The target was a DUF4174 domain-containing protein from Rhodobacterales.

Target sequence: MRRVATLVTALTLAGVPLAADTFRDLPAGLAGLDAHRWQHRPVVLFAPSPDDPAYRAQMAALRSGGAGLAERDIVVLSDTAPDADGTLRARFAPEGFLAVLVGKDGGVKLRSEEPLALRTLFDTIDAMPMRRQEMRAP

Starting minibinder sequence: MSKKERELAELKRALAAMKANFRRQLARRKARGEAKGKSKETIEEEEKEFVKFALEAYRRSQKENPW

Structure prediction before any mutation:
């Protein structure tokens, strides 16, 4: 519920401001995900529970990313409650753990039933035309 | 609100977000060029190049990813 998200946001803002905005619950529907278009690169995570080993491994890898996540406008959006009957869960149809990278253009760039290595995530993003434009040094 | 009305509102928000992102990119490019001492003409040429890129990216996104 939104009260839990507010509490988490307040706690993370006291630590690392970019980290506070980086890890969030997955919105209930397509509109909430598409609101990130042109603003962020969502990494959408589905898991059967918060205790899922692949989910925990993925979150540990992402949390180790530091400023690299914010630099690439990554937001991590988690759905660890399959009973919530979310429209996005139906759309992506996970059969357990699933990680999906969505570009700023709204396109699915990676889909993996195993945790994505941070290097794979960053290399994939850094090859994207919009990211290359963002990184252009004169 | 109907399904169609909701979809229109979300499209308007996406368009506004796209404009904000591209404005930030242009401002950043101008500031970097000025910090490096580039001429006004060079900065304007680089800005025009980015705008062309951004417009094509927008068109392609609407065609390929019509969320």
């Amino acid at each position: 519920m939104r009260r839990v998200a507010t509490l988490v946001t307040a706690l993370t803002l006291a630590g690392v401001p970019l980290a506070a905005d980086t890890f969030r619950d997955l919105p209930a529907g397509l509109a909430g995900l598409d609101a990130h278009r042109w603003q962020h690169r969502p990494v959408v995570l589905f898991a059967p529970s918060p205790d899922d080993p692949a989910y925990r491994a993925q979150m540990a890898a992402l949390r180790s990313g530091g400023a690299g996540l914010a630099e690439r406008d990554i937001v991590v959006l988690s759905d660890t409650a399959p009973d919530a009957d979310g429209t996005l869960r139906a759309r992506f149809a996970p059969e357990g753990f699933l990680a999906v990278l969505v570009g700023k253009d709204g396109g699915v760039k990676l889909r993996s039933e195993e945790p994505l290595a941070l290097r794979t995530l960053f290399d994939t993003i850094d090859a994207m035309p919009m990211r290359r434009q963002e990184m252009r040094a004169p | 609100m109907s399904k169609k009305e909701r979809e229109l509102a979300e499209l308007k928000r996406a368009l506004a977000a796209m404009k904000a992102n591209f404005r930030r990119q242009l401002a950043r490019r101008k500031a970097r060029g000025e910090a490096k001492g580039k001429s006004k003409e060079t900065i304007e040429e680089e800005e025009k190049e980015f705008v062309k890129f951004a417009l094509e990216a927008y068109r392609r996104s609407q065609k390929e990813n019509p969320w």

All structures and binding changes described here were computed, and none was confirmed by measurement.

Carrying E10L and A57F, the first candidate was predicted to attach to the target less firmly than its parent, the starting design. Binder Glu10 had made no lasting contact, while Ala57, on the second helix, had grazed target Trp38. A phenyl ring may have crowded that spot, but the candidate could not be placed reliably and the two effects were inseparable.

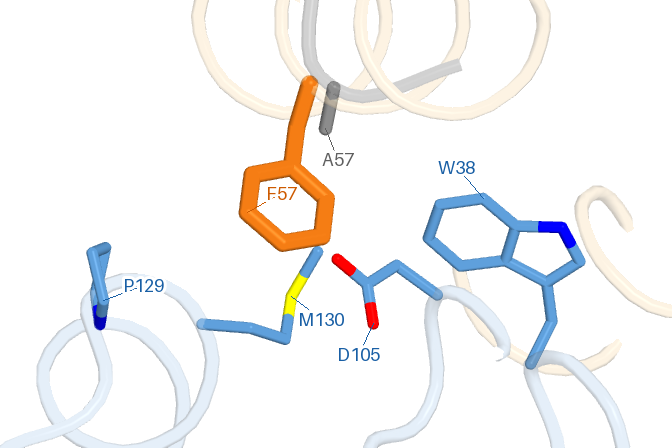
A57F beside target Trp38, Asp105, Pro129 and Met130, with the old side chain gray, the new one orange and the target's residues blue. Here and below, any dashes link polar atoms that lie close in one sampled model; the text goes by what most predictions agree on, which may be fewer bonds.

In the A14L, R24L and W67Y candidate, the predicted hold on the target was about the same, and the parent was retained. Leu14, like the alanine before it, found no steady partner, and Leu24 gave up a hydrogen bond to target Gln39. At the binder's C-terminus, Tyr67 kept touching target Asp34, Arg37 and Gly106 but lost tryptophan's reach to Leu30, Leu33, Arg91 and Phe92. That broad hydrophobic contact was apparently worth less than its size suggested.

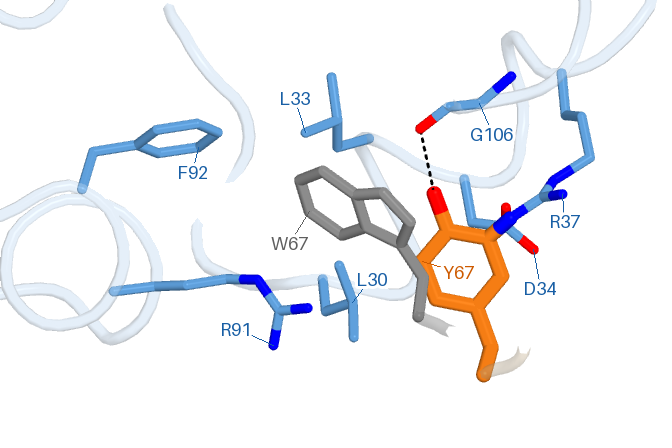
W67Y among target Leu30, Leu33, Asp34, Arg37, Arg91, Phe92 and Gly106.

Modelled engagement of the target intensified with R29Y, and this candidate became the parent. On the binder's first helix, Arg29 had hydrogen-bonded to target Gln133. Tyrosine instead bonded to the backbone of Glu134 and Met135 and lay against Met135 and Arg136, a combination suited to a flat ring with a polar tip. The binder also shifted, so that its Asn21 bonded to target Lys104 and Glu134 and its Arg24 paired with Asp73. The benefit probably came partly from this reseating.

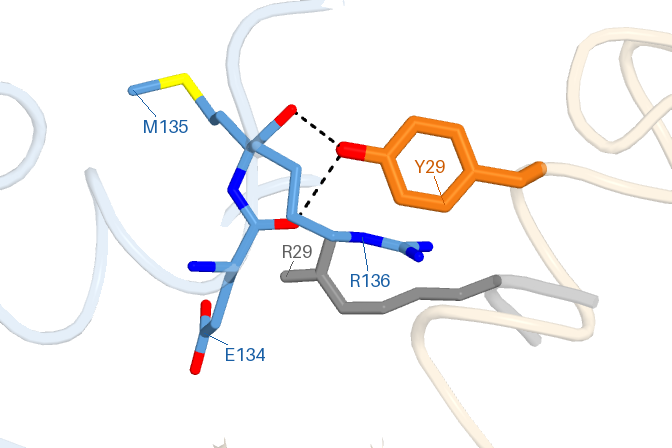
R29Y near target Glu134, Met135 and Arg136, with the old binder laid onto the new pose.

Introducing S61R lowered predicted binding. Serine, on the second helix, had fitted against target Asp105 and hydrogen-bonded to its backbone. The much longer arginine brought a positive charge close to target Arg37, the pose moved, and binder Asn21 lost its bonds to Lys104 and Glu134. Repulsion and bulk were both plausible causes.

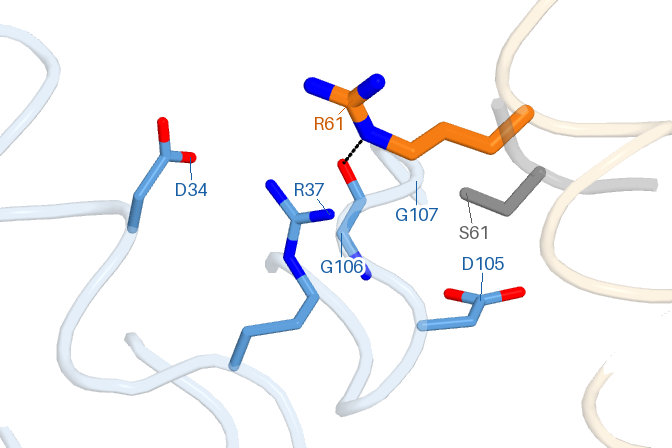
S61R among target Asp34, Arg37, Asp105, Gly106 and Gly107.

M18F was expected to weaken binding greatly. Met18, on the first helix, had rested against target Trp38, and with phenylalanine no dependable arrangement of the complex emerged. Both side chains are hydrophobic, so shape was the likelier problem: methionine can bend around an indole where a rigid ring cannot.

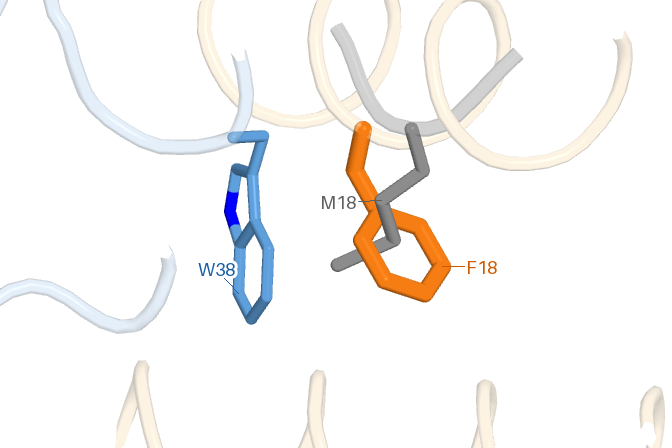
M18F next to target Trp38.

Carrying A20E, the binder was computed to attach less firmly. Ala20 had no persistent partner, and the glutamate only brushed target Gln39. Farther away, binder Phe50 lost contact with target Glu134, and Trp67 lost a backbone hydrogen bond to Arg37. The local contacts offered no clear explanation.

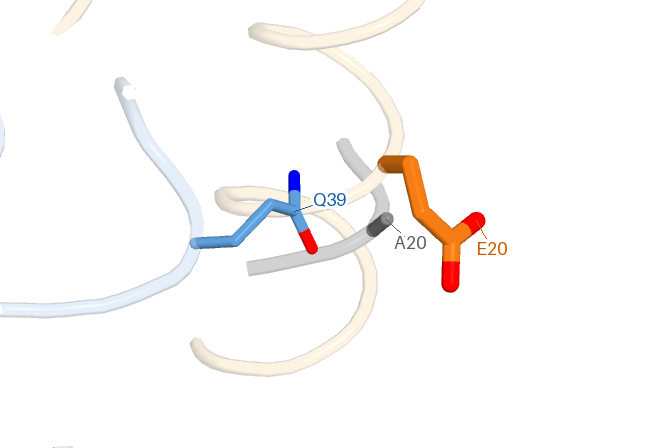
A20E next to target Gln39.

In the M18K and R28M candidate, the predicted hold was far weaker, and no trustworthy pose was found. Lysine put a charge where methionine had covered target Trp38. Methionine at 28 could supply neither the parent's salt bridge to target Asp73 nor its hydrogen bond to the backbone of Ala70. Either replacement could have accounted for the decline.

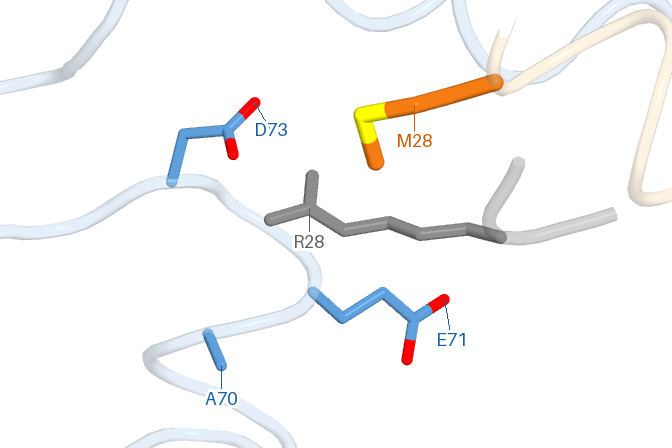
R28M near target Ala70, Glu71 and Asp73, with the candidate laid onto the parent's pose.

With R28K and Y29R, modelled engagement waned. Lys28 preserved the positive charge yet held neither target Ala70 nor Asp73, suggesting that arginine's reach and forked hydrogen-bonding group mattered. Arg29 returned to target Gln133, and the binder shifted, losing the Asn21 bonds and the Arg24 salt bridge that had arrived with tyrosine. The reversal at 29 may itself have been enough to explain the result.

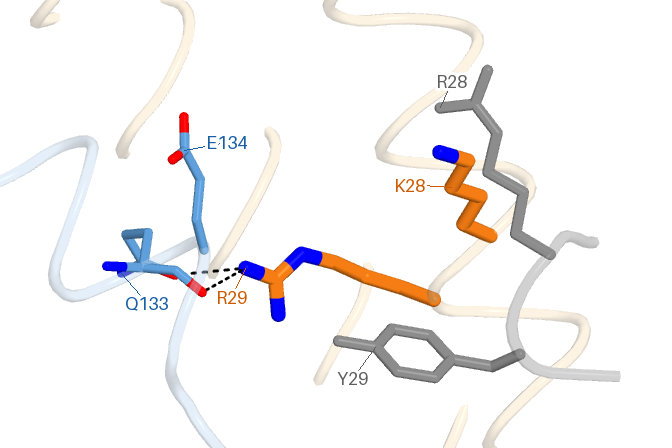
Y29R and R28K with target Gln133 and Glu134, the old binder laid onto the new pose.

Introducing F53K left predicted binding roughly intact, and the parent stayed. Phe53, on the second helix, had covered target Pro129, Met130 and Gln133, whereas lysine lay along Arg136 in an altered pose. Binder Tyr29 lost its backbone partners, but Arg32 bonded to the backbone of target Glu134 and Arg136. The exchange seemed to balance, implying that a ring at 53 was not essential.

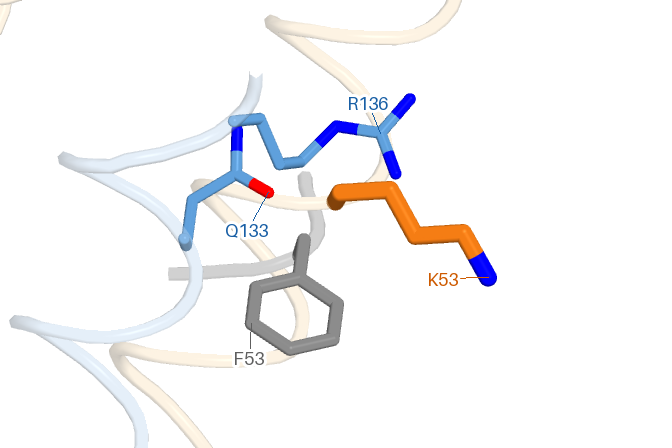
F53K near target Gln133 and Arg136, with the old binder laid onto the new pose.

A57Y was expected to weaken binding severely. In the parent, the methyl group of Ala57 sat directly against target Trp38, and with tyrosine the binder could not be positioned with any certainty. This single replacement strengthened the inference from the earlier phenylalanine that the site lacked room for a ring.

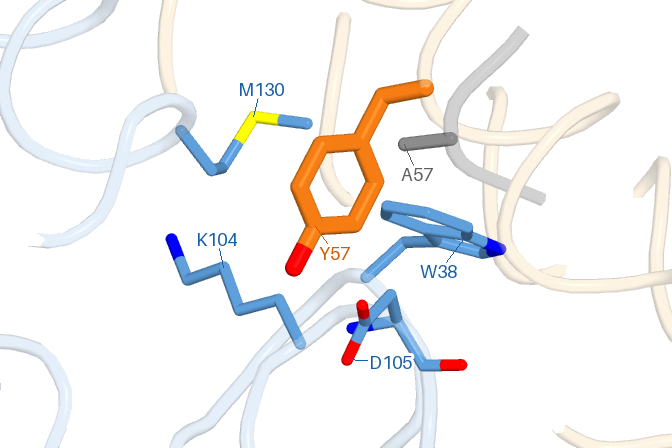
A57Y among target Trp38, Lys104, Asp105 and Met130, with the candidate laid onto the parent's pose.

Carrying T42D and F53V, the binder was predicted to attach more firmly, and both replacements passed into the new parent. Position 42 stayed clear of the target before and after. Valine touched the same target residues as phenylalanine, Pro129, Met130 and Gln133, with less bulk. This may have let the helices settle closer, since binder Ala14 now met target Trp38 and loop residue Lys36 reached Pro138. An indirect contribution from Asp42 could not be excluded.

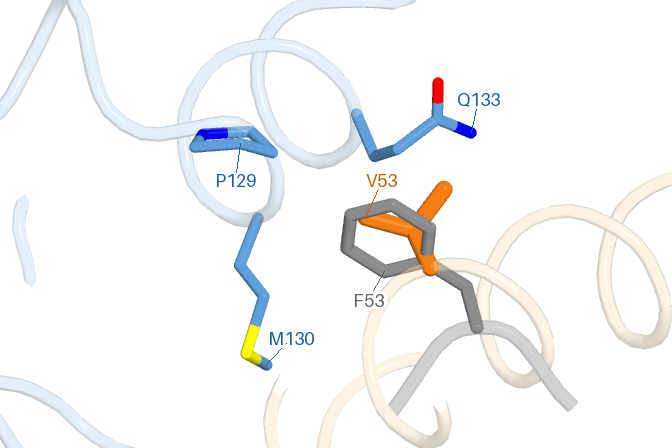
F53V against target Pro129, Met130 and Gln133.

In the Y29R and A54F candidate, the computed hold was weaker. Tyr29 had spanned target Arg136, Ala137 and Pro138 while bonding to the nearby backbone; arginine kept only the contact with Arg136. Binder Leu26 and Lys36 also let go of Pro138. Phe54 reached target Trp38, where alanine had touched Met130. The loss agreed with the earlier preference for tyrosine at 29 and left the effect of Phe54 unresolved.

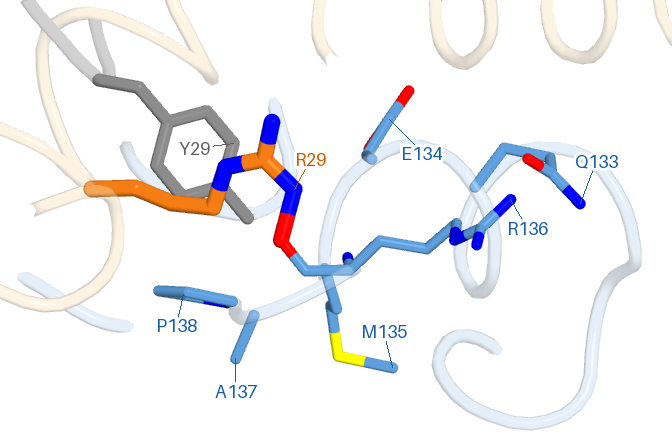
Y29R along the target stretch from Gln133 to Pro138.

Predicted engagement waned sharply with Q25N. Gln25, on the first helix, had hydrogen-bonded to target Asp73 while lying against Glu134. Asparagine offered the same amide on a chain one methylene shorter, missed Asp73 and only skimmed Met130 and Glu134. The pose shifted, and binder Arg24 lost its bond to the backbone of target Gln39. Length appeared to be as important here as polarity.

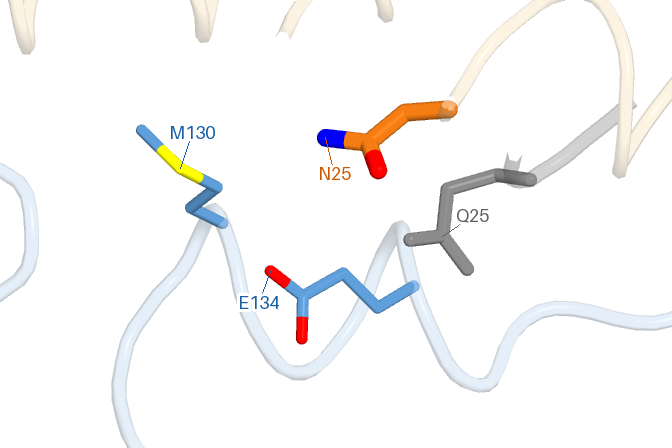
Q25N near target Met130 and Glu134, with the old binder laid onto the new pose.

Introducing E46L raised predicted binding, and leucine was carried forward. Both side chains at this second-helix position touched target Pro138, but leucine offered the proline ring a nonpolar surface, probably a better match than a carboxylate. Binder Glu34 gained contact with target Ala137, although Leu26 and Tyr29 surrendered some of their contacts in that region.

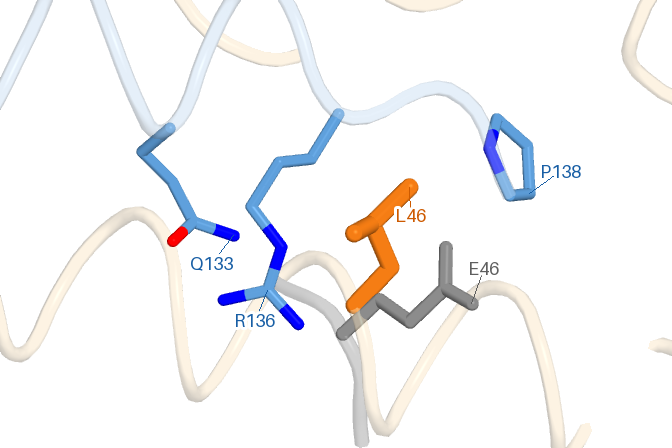
E46L near target Gln133, Arg136 and Pro138.

A57E was expected to weaken binding markedly. The glutamate formed a salt bridge with target Lys109 but also came close to the like charge of Asp105. The binder moved, and its Ala14, Ala17 and position 57 all lost touch with target Trp38. Charge repulsion may have added to the crowding already suspected at this site, and the new ion pair did not compensate.

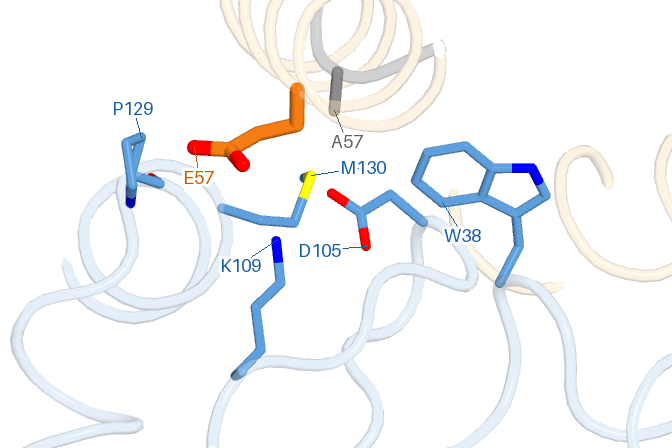
A57E among target Trp38, Asp105, Lys109, Pro129 and Met130.

Carrying R24K, L46E and W67Q, the binder attached less firmly in the prediction. Lys24 kept a bond to the backbone of target Gln39 and paired with Asp73, but lost arginine's grip on the Gln39 side chain. Gln67 abandoned tryptophan's contacts with target Leu33, Arg37 and Val102. Glu46 still touched target Pro138, though binder Ile43 no longer did. Because L46E undid a favorable replacement, the other two could not be judged separately.

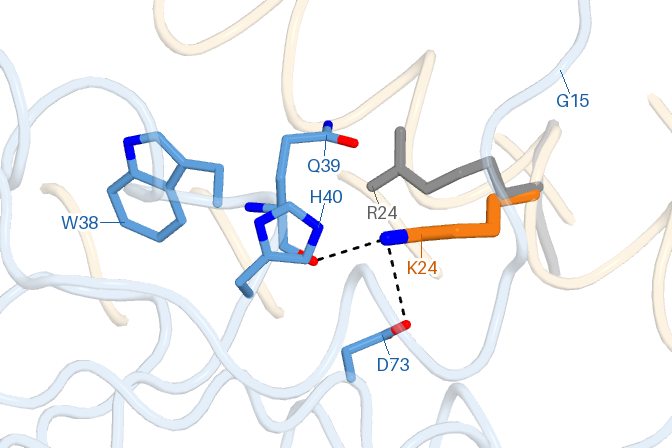
R24K near target Trp38, Gln39, His40 and Asp73.

In the Q25F and A57L candidate, the modelled hold was much weaker. Phe25 remained against target Glu134 but could not hydrogen-bond to Asp73. Leu57 touched target Met130 in place of Trp38, and binder Ala14 also lost Trp38. The shares of the loss were unknown, though both positions had already proved sensitive to single replacements.

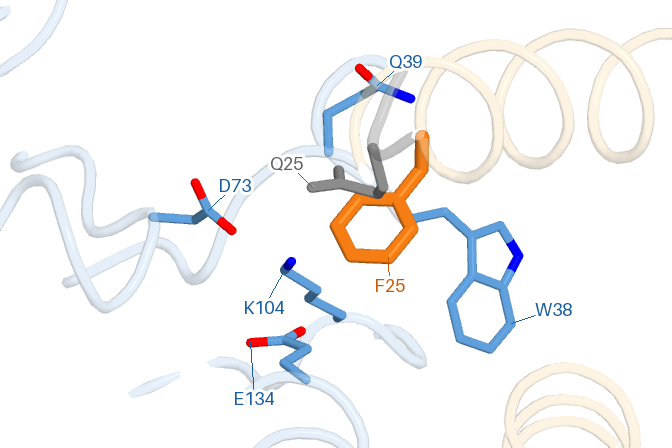
Q25F among target Trp38, Gln39, Asp73, Lys104 and Glu134, with the old binder laid onto the new pose.

With A54Y, R60K and W67R, predicted engagement intensified, and all three were kept. Ala54 had touched only target Met130. Tyrosine lay against Trp38, Lys104 and Met130 and hydrogen-bonded to Lys104 and Glu134, serving both the nonpolar and the charged parts of that site. Position 60 had no steady contact either way, and Arg67 relinquished those of tryptophan. Tyr54 was thus the likeliest source of the gain, although it was never tested alone.

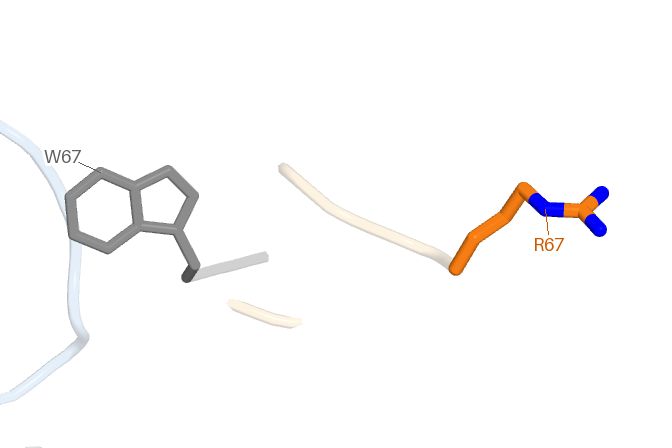
W67R, with the old binder laid onto the new pose and no target residue close enough to be drawn.

This candidate was the best overall, combining R29Y, T42D, E46L, F53V, A54Y, R60K and W67R. Its interface was modelled with confidence, and it was predicted to bind far better than the starting design.

Final minibinder sequence: MSKKERELAELKRALAAMKANFRRQLARYKARGEAKGKSKEDIEELEKEFVKVYLEAYRKSQKENPR

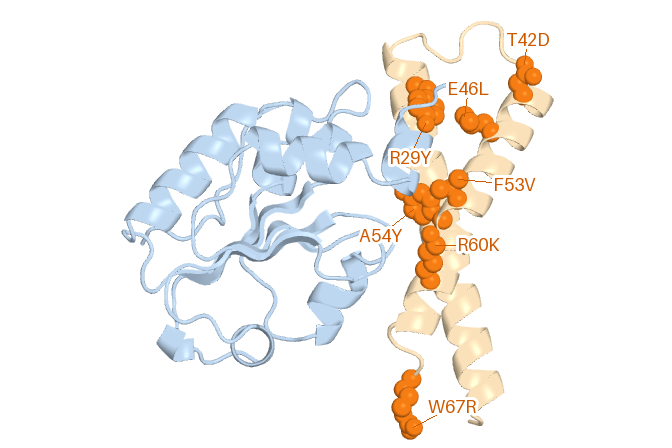
The whole final complex, with the target pale blue, the binder pale orange and the side chains that differ from the start as orange spheres.

The predictions favored a binder that fitted closely around target Trp38 and Met130, using Ala14, a flexible Met18, a small Ala57 and Tyr58. A compact valine served at 53, and the best design had a tyrosine at 54 that also reached target Lys104 and Glu134. Around target Gln39, Ala70 and Asp73, they favored long hydrogen-bond donors: binder Arg24, Gln25 and Arg28, of which Gln25 had the clearest support and Arg24 appeared replaceable in the starting design. The target's C-terminal stretch was best met by Tyr29 along its backbone and by nonpolar Ile43 and Leu46 beside Pro138.

The predictions disfavored anything tried that was larger than alanine at 57, a rigid ring at 18, a shorter amide at 25, arginine at 29, glutamate at 20 or 46, and arginine at 61 near target Arg37. Lysine at 18, lysine or methionine at 28 and phenylalanine at 25 were also suspect, though tested only alongside other replacements. The binder's terminal tryptophan, despite its broad contacts at the outset, appeared dispensable.